How does an antibody grip a surface where acidic side chains sit right beside small hydrophobic ones? Carboxylates are costly to take out of water unless they find polar partners, while valine, leucine and isoleucine favor a nonpolar cover. Our target, a PqqD family protein from Streptomycetaceae, presents that mixture across its helices and loops.

Here is the target: MLTVAPGVHHAHVGGQTAILNVGTGRWVMLDPAASRIWQAIVLRGGVEGLAEEIAIPSGADTAAVHRAIGAAVNGMVDRGLLTDPGALRVRRPWRRKGGGR

And here is our starting antibody Fv: VH: EVQLVQSGAEVKKPGESLKISCKGSGYNFSRWWVGWVRQMPGKGLEWMGIIYPNNGDTRYSPSFQGQVTISADKSISTAYLQWSSLKASDTAMYYCARKSYYSYTLAFWGQGTLVTVSS VL: DIVMTQSPDSLAVSLGERATINCKSSQSLSTSNPYNQYLAWYQQKPGQPPKLLIYWGHYRASGVPDRFSGSGSGTDFTLTISSLQAEDVAVYYCQQVRNYTATFGQGTKVEIK

A model of the two together, with the target as the first chain:
Amino acid sequence: MLTVAPGVHHAHVGGQTAILNVGTGRWVMLDPAASRIWQAIVLRGGVEGLAEEIAIPSGADTAAVHRAIGAAVNGMVDRGLLTDPGALRVRRPWRRKGGGR
Amino acid sequence: EVQLVQSGAEVKKPGESLKISCKGSGYNFSRWWVGWVRQMPGKGLEWMGIIYPNNGDTRYSPSFQGQVTISADKSISTAYLQWSSLKASDTAMYYCARKSYYSYTLAFWGQGTLVTVSS
Amino acid sequence: DIVMTQSPDSLAVSLGERATINCKSSQSLSTSNPYNQYLAWYQQKPGQPPKLLIYWGHYRASGVPDRFSGSGSGTDFTLTISSLQAEDVAVYYCQQVRNYTATFGQGTKVEIK
């Protein structure tokens, strides 16, 4: 499950998403399509079903929408805006309680 | 273009050490999990384990825990698979692959490294 | 651990005929979205690395011909090759992609009859 990377902040602005990386001091404004993808990750924990939600009502090719979402998410990971689960927290299975951290 | 390029074939004797490599290019290497898959001659695919190069978080399949070491050097975009003491039963093809963002699906594979261990 | 079991171990199919490969998991692979399953299919031709065919249980990867389709949900999955071609001779693997142990099925060898 993808999560917002450490030190990255975001806000919804005028149908788009502004993203600030406090570690680099850089920010970017996501276009409306990229913002929809970002919001699915932040609000729903991922993009499962998003391609179908976009493609079915519009009659678009679902496989093409899957590829477009994949390209956008790959870019967000490569730019350090998103991280894959497990990068934010380390559980030590043999020296600590199994309670979440 | 995403590419994973593995080190060349190895011919070794039992008891020798070995470290094989997998170099990633065309993407931000440290931000993506890299997995290792074994295929013994004439056999199927076996998941070995996975590493996140950014912080070195490493997770092993139970069958391979303690049998191999998975590591990475993010400064040179390279993941490694290592044995301290090879056995004849380690004779196999070894693949590295990059995990997708949505699951443990493997869309990008290295070409494989054949390791032959014989007296 | 999630155990993945394929059937049959091998099959021979005439050119142009349908090939059907089954895969069963010991635990459900369903996501919260009914259209998406934590299951992938791979093709491995002789002397080559595995190649992703199907992801999310039924979507074809880029460049995969329309004759390949994935179906099923929960614990029971099928890969279908609707009209077998000579270049489809390979071993096919299913994989659970839900957790980091990422277990493969044992493989199904497809040959021309």
């Amino acid at each position: 499950m993808l999560t917002v990377a450490p030190g990255v902040h975001h806000a919804h602005v005028g149908g788009q998403t502004a993203i600030l990386n406090v570690g680099t001091g850089r920010w970017v404004m996501l276009d409306p399509a990229a913002s929809r993808i970002w919001q699915a990750i932040v609000l729903r924990g991922g993009v499962e079903g998003l391609a179908e939600e976009i493609a079915i009502p519009s009659g678009a090719d679902t496989a093409a929408v899957h590829r477009a979402i994949g390209a956008a998410v790959n870019g967000m990971v490569d730019r350090g805006l998103l991280t894959d689960p497990g990068a934010l927290r380390v559980r030590r299975p043999w020296r600590r309680k199994g309670g979440g951290r | 273009e995403v590419q994973l390029v593995q080190s060349g074939a190895e011919v070794k004797k039992p008891g020798e050490s070995l470290k094989i490599s997998c170099k990633g290019s065309g993407y931000n290497f440290s931000r993506w999990w890299v997995g290792w898959v074994r295929q013994m001659p004439g056999k199927g695919l076996e998941w070995m384990g996975i590493i996140y190069p950014n912080n070195g978080d490493t997770r092993y399949s139970p069958s391979f825990q303690g049998q191999v070491t998975i590591s990475a050097d993010k400064s040179i975009s390279t993941a490694y698979l290592q044995w301290s003491s090879l056995k004849a039963s380690d004779t196999a093809m070894y693949y590295c692959a990059r995990k997708s963002y949505y699951s443990y699906t493997l869309a990008f594979w290295g070409q494989g490294t054949l390791v032959t261990v014989s007296s | 651990d999630i155990v993945m079991t394929q059937s049959p171990d091998s099959l021979a199919v005439s050119l142009g005929e349908r090939a059907t490969i089954n895969c069963k998991s010991s635990q459900s692979l369903s996501t919260s979205n009914p259209y998406n399953q934590y299951l992938a299919w791979y093709q491995q031709k002789p002397g080559q690395p595995p190649k992703l065919l199907i992801y999310w249980g039924h979507y074809r990867a880029s460049g995969v011909p329309d004759r390949f389709s994935g179906s099923g949900s929960g614990t029971d999955f099928t890969l279908t090759i609707s009209s077998l071609q000579a270049e489809d001779v390979a071993v096919y693997y299913c994989q659970q992609v839900r957790n980091y142990t990422a277990t493969f099925g044992q493989g199904t060898k497809v040959e021309i009859k």

Every structure and outcome we discuss is a computed prediction, untested by experiment. Numbering runs sequentially along each chain, not by an antibody scheme. Binder residues carry VH or VL, and unprefixed residues are the target's.

## Design 1: VL Tyr35Arg

VL Tyr35Arg is predicted to make the binder about as sticky as the starting design. In CDR-L1, the tyrosine rests against Glu52. We might expect arginine to pair with that acid, but it only grazes it, and the pose shifts. We keep the starting design.

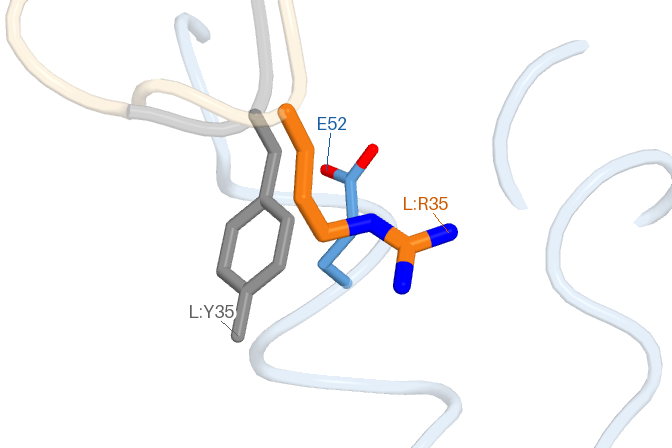
VL Tyr35Arg is shown near Glu52, with the old side chain gray, the new one orange and the target blue. Throughout, dashed lines are the polar contacts of just the one model drawn; a bond that most other predictions lack is treated as absent in the text.

## Design 2: VH Ser100Gly

VH Ser100Gly likely gives a far poorer binder than the running best. This CDR-H3 serine only brushes Asp84, yet the variant cannot be placed confidently on the target. The contacts don't explain that, though glycine may loosen the loop. Serine stays.

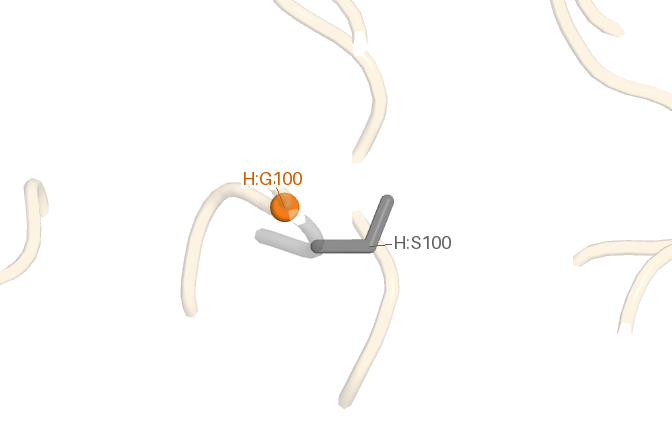
VH Ser100Gly is shown with no target residue close enough to draw.

## Design 3: VL Asn99Pro

In CDR-L3, VL Asn99Pro strengthens predicted binding. The asparagine has no lasting contact and the proline only just reaches Met1, but the pose shifts. VH Arg31 gains a hydrogen bond to the Asp78 backbone, and VH Trp33 bonds to Asp84 and meets Ala87. Meanwhile, VH Lys99 loses its salt bridge with Asp84, and VH Tyr101 leaves Gly70 and Val73. Proline may act indirectly, by restricting the loop's shape. This becomes the running best.

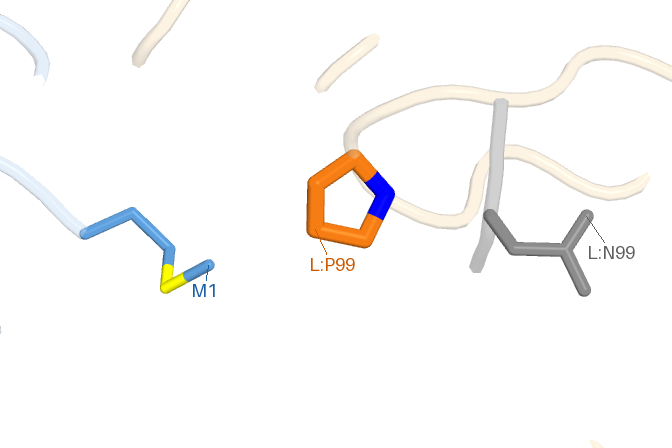
VL Asn99Pro is shown near Met1, with the old binder laid onto the new pose.

## Design 4: VH Trp32Tyr and VL Tyr35Lys

Set against the running best, the variant with VH Trp32Tyr and VL Tyr35Lys is predicted to bind worse. In CDR-H1, the tryptophan covers Asn74, Val77 and Asp78 and hydrogen-bonds to Asp78. Tyrosine keeps most of that, but trades packing against Asn74 for a bond to its backbone. The lysine lets go of Glu52, and VL Ser32 loses its bond to Glu48. We cannot separate the two mutations' effects, and neither is kept.

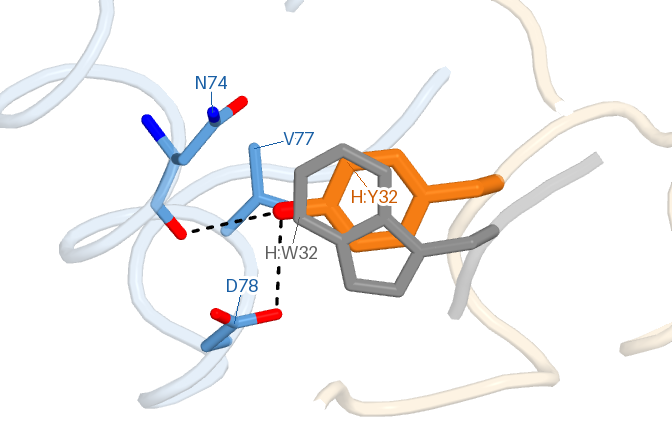
VH Trp32Tyr is shown with Asn74, Val77 and Asp78.

## Design 5: VL Tyr35Pro

With VL Tyr35Pro, the modelled interaction is essentially unaffected. The Glu52 contact disappears, while VL Asn33 settles against Gly49 and VL Trp56 against Glu48. Together with the arginine result, this suggests that the ring is dispensable here. The running best stands.

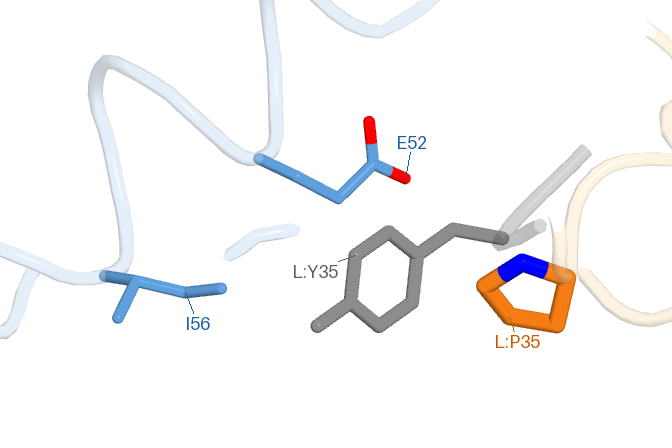
VL Tyr35Pro is shown with Glu52 and Ile56.

## Design 6: VH Tyr102Arg and VL Asn36Phe

Together, VH Tyr102Arg and VL Asn36Phe are predicted to render the binder far less sticky. The CDR-H3 tyrosine lies against Val47, His66, Ile69 and Gly70, bonding to His66, while the CDR-L1 asparagine skims Glu48, Gly49, Glu52 and His66. After the change, no reliable pose emerges. A charge on a largely nonpolar patch could be responsible, as could a bulky ring in polar surroundings. We drop both.

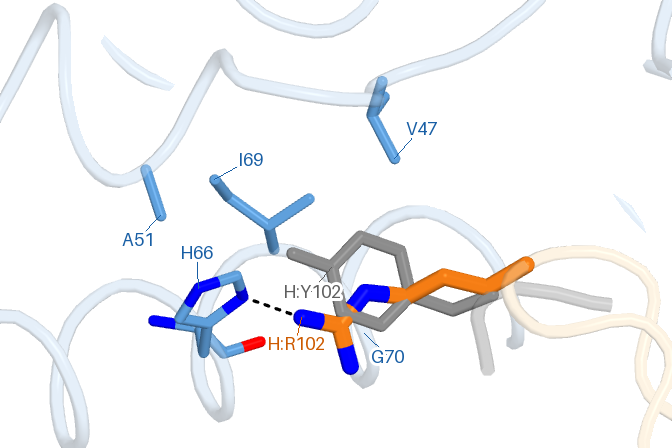
VH Tyr102Arg is shown with Val47, Ala51, His66, Ile69 and Gly70.

## Design 7: VL Ser62Ala

In CDR-L2, VL Ser62Ala leaves predicted binding about as it is. Either side chain just reaches Arg67, so the hydroxyl seems to contribute little. Elsewhere, packing against Ile56 and Glu48 appears as the VL Ser32 bond to Glu48 goes. We stay with serine.

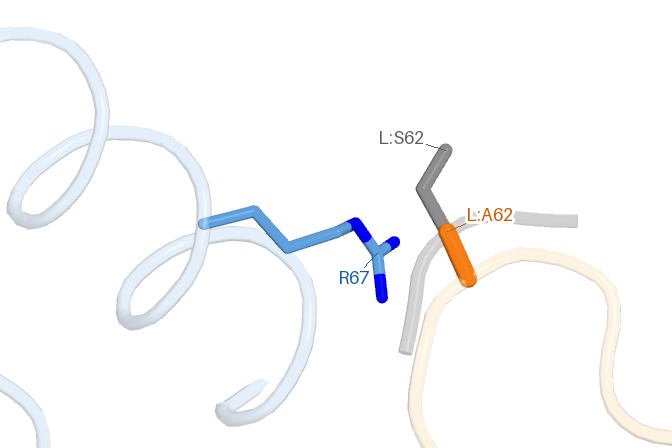
VL Ser62Ala is shown beside Arg67.

## Design 8: VH Arg31Ser

Compared with the running best, VH Arg31Ser comes out roughly equivalent in computed binding. The CDR-H1 arginine leans on Val77 and Gly80 and bonds to the Asp78 backbone, whereas serine merely grazes Val77. The VL Ser32 bond goes too, but new VL packing against Glu48, Gly49 and Ile56 may compensate. The mutation is set aside.

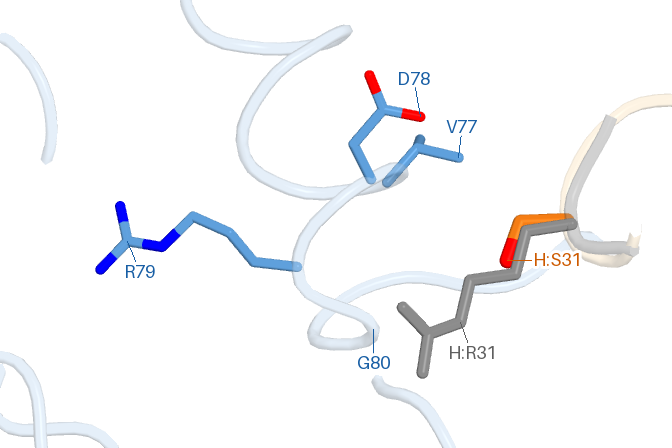
VH Arg31Ser is shown with Val77, Asp78, Arg79 and Gly80.

## Design 9: VH Arg31Asn

VH Arg31Asn likely binds on par with the running best. Asparagine replaces the arginine's contacts with a hydrogen bond to the Val77 backbone. Since serine is also tolerated, neither length nor positive charge appears essential here. With nothing gained, arginine stays.

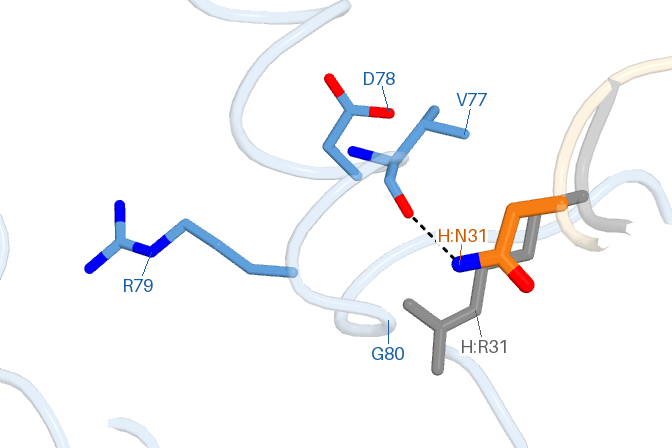
VH Arg31Asn is shown with Val77, Asp78, Arg79 and Gly80.

## Design 10: VH Tyr101Phe

The predicted interaction is little changed by VH Tyr101Phe. Both rings sit against Leu2, Val77 and Asp84, although VH Trp33 loses touch with Ala87. We infer that this CDR-H3 position can do without its hydroxyl, but the running best remains.

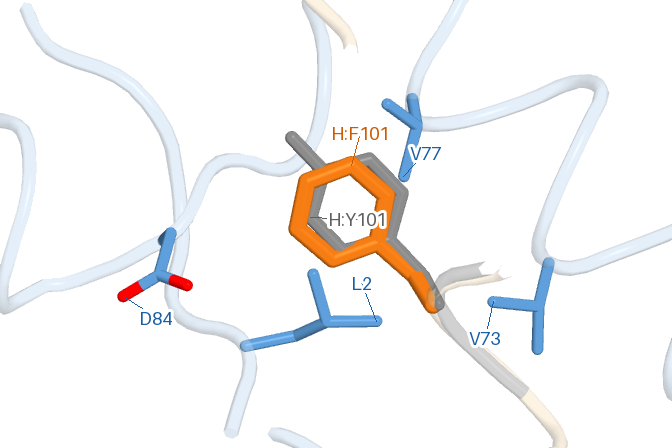
VH Tyr101Phe is shown with Leu2, Val73, Val77 and Asp84.

## Design 11: VL Ser32Asn

VL Ser32Asn is expected to make the binder neither noticeably more nor less sticky. The CDR-L1 serine hydrogen-bonds to Glu48, and asparagine finds no stable partner. That bond seems to be worth little, perhaps because water serves the acid equally well. We retain serine.

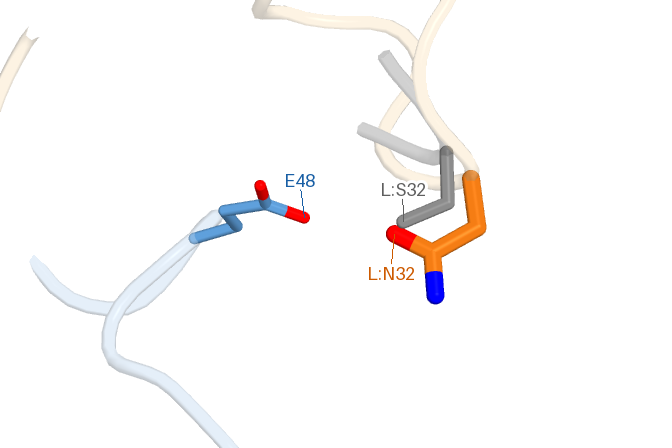
VL Ser32Asn is shown near Glu48.

## Design 12: VH Tyr101Leu

Back in CDR-H3, VH Tyr101Leu leaves modelled binding about where it is. Leucine covers Leu2, Val77 and Asp84 just as tyrosine does, while VL gains contacts with Gly49 and Ile56 and loses the VL Ser32 bond to Glu48. Nonpolar bulk apparently suffices, aromatic or not. Tyrosine is carried on.

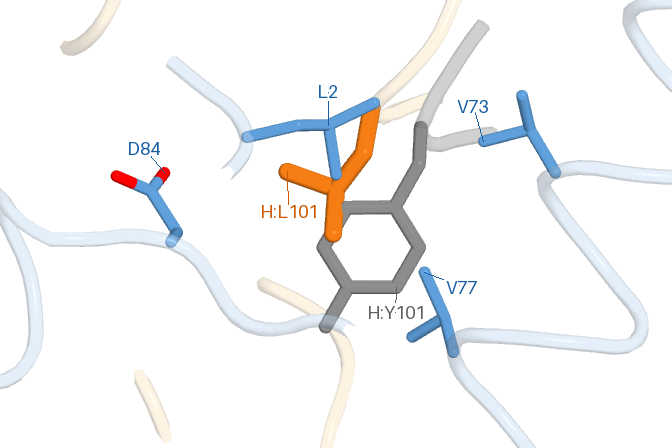
VH Tyr101Leu is shown with Leu2, Val73, Val77 and Asp84.

## Design 13: VH Trp32Gln

Weighed against the running best, VH Trp32Gln is predicted to bind worse. Glutamine still hydrogen-bonds to Asp78, but gives up the tryptophan's packing across Asn74, Val77 and Asp78. Nearby, VH Asn28 and VH Arg31 lose backbone-mediated bonds with Asp78, though the arginine now rests against it. The broad indole probably both covers this helix and steadies its own loop, so we keep it.

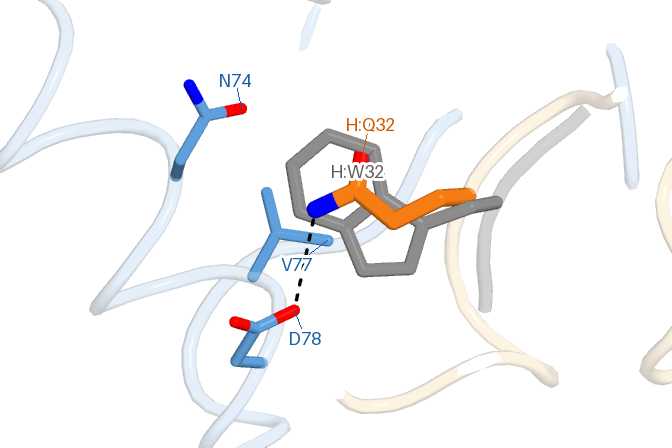
VH Trp32Gln is shown with Asn74, Val77 and Asp78.

## Design 14: VH Tyr102Phe

The modelled interaction benefits from VH Tyr102Phe. The ring stays against Val47, His66, Ile69 and Gly70. Its hydrogen bond to His66 goes, and the framework residue VL Tyr55 bonds to that histidine instead. VL Asn36 gains a bond to the Gly49 backbone and VL Trp56 meets Glu48, while VH Arg31 and VL Ser32 lose their bonds. A plain ring may suit this patch better when a neighbor can satisfy the histidine. This is our new running best.

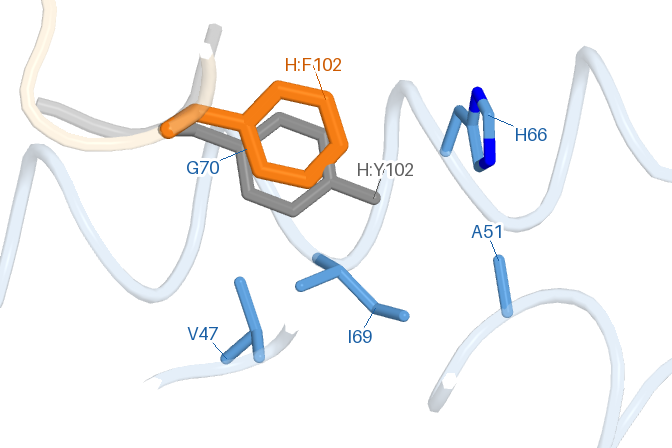
VH Tyr102Phe is shown with Val47, Ala51, His66, Ile69 and Gly70.

## Design 15: VH Asn55Glu

VH Asn55Glu is predicted to render the binder stickier. In CDR-H2, the asparagine bonds to the Ala87 backbone, whereas glutamate only brushes Thr83. VL Tyr100 also loses its bond to the Gly86 backbone. These contacts do not explain the gain, but the mutation joins the running best.

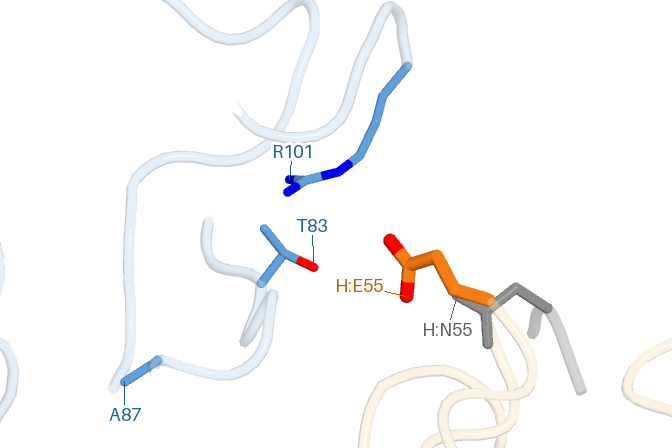
VH Asn55Glu is shown with the target's Thr83, Ala87 and Arg101.

## Design 16: VH Asp57Asn and VL Asn33Ala

VH Asp57Asn with VL Asn33Ala likely gives a better binder than the running best. The CDR-H2 aspartate skims Pro85 and Gly86, while asparagine, whose amide can donate a hydrogen bond, engages the Pro85 backbone. VH Trp33 and VH Tyr52 close in on Pro85, and VH Trp33 switches its bond from the Asp84 side chain to its backbone. In CDR-L1, alanine grazes Glu48 and Gly49 as asparagine does. The contact changes center on VH, but neither mutation is tested alone. Both go forward.

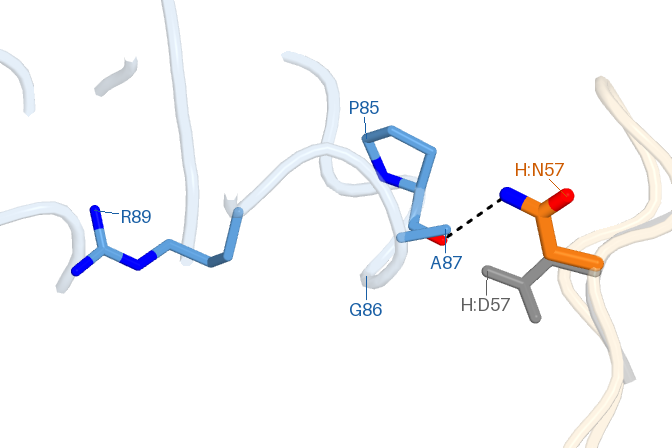
VH Asp57Asn is shown with Pro85, Gly86, Ala87 and Arg89.

## Design 17: VH Phe102Tyr

Restoring the hydroxyl with VH Phe102Tyr weakens predicted binding. The ring keeps its packing partners and regains its bond to His66. VL Tyr59 also bonds to His66, but VL Tyr55 no longer does, and VH Tyr101 and VH Tyr104 lose their packing against Val73 and Glu48, respectively. The hydroxyl seems to cost more in the surrounding fit than it returns, so phenylalanine stays.

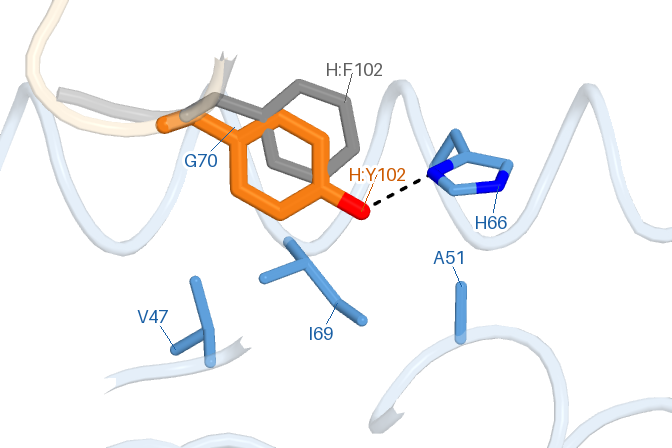
VH Phe102Tyr is shown with Val47, Ala51, His66, Ile69 and Gly70.

## What this target wants

Our best overall is design 16, which carries VH Asn55Glu, VH Asp57Asn, VH Tyr102Phe, VL Asn33Ala and VL Asn99Pro. It is predicted to bind far better than the start, with a confidently modelled interface.

Here is its sequence: VH: EVQLVQSGAEVKKPGESLKISCKGSGYNFSRWWVGWVRQMPGKGLEWMGIIYPNEGNTRYSPSFQGQVTISADKSISTAYLQWSSLKASDTAMYYCARKSYFSYTLAFWGQGTLVTVSS VL: DIVMTQSPDSLAVSLGERATINCKSSQSLSTSAPYNQYLAWYQQKPGQPPKLLIYWGHYRASGVPDRFSGSGSGTDFTLTISSLQAEDVAVYYCQQVRPYTATFGQGTKVEIK

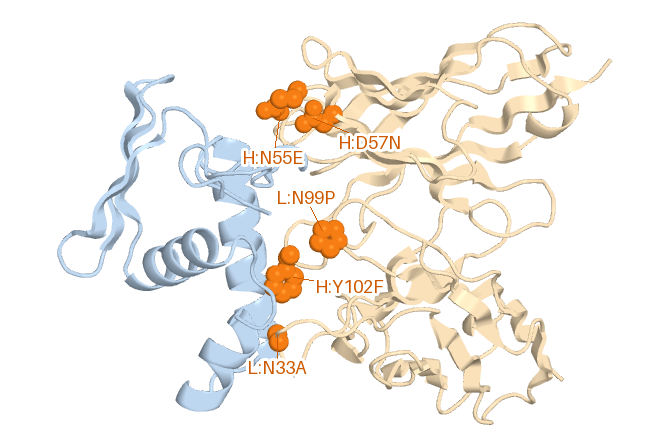
The final complex is shown with the target pale blue, the binder pale orange and the side chains that differ from the start as orange spheres.

So what do the predictions favor? They favor broad side chains over the target's nonpolar patches: tryptophan at VH 32 across Asn74, Val77 and Asp78, and phenylalanine over tyrosine at VH 102, against Val47, His66, Ile69 and Gly70. At VH 101, tyrosine, phenylalanine and leucine all serve to cover Leu2 and Val77.

Around these, the modelled interface supplies polar partners. VH Asn28 holds Asp78, VH Tyr104 holds Glu48, and VL Tyr55 and VL Tyr59 bond to His66 and Glu52. VH Trp33, VH Tyr52, VH Asn57 and VH Arg59 bond along the backbone from Asp84 to Gly86, with VL Tyr100 alongside. The predictions also favor proline at VL 99 and glutamate at VH 55, despite little direct contact, and VH Asn57 and VL Ala33 as a pair.

VH 31, VL 32, VL 35 and VL 62 tolerate the single mutations tried. The predictions steer us away from glycine at VH 100, from shrinking VH Trp32, and from combining arginine at VH 102 with phenylalanine at VL 36.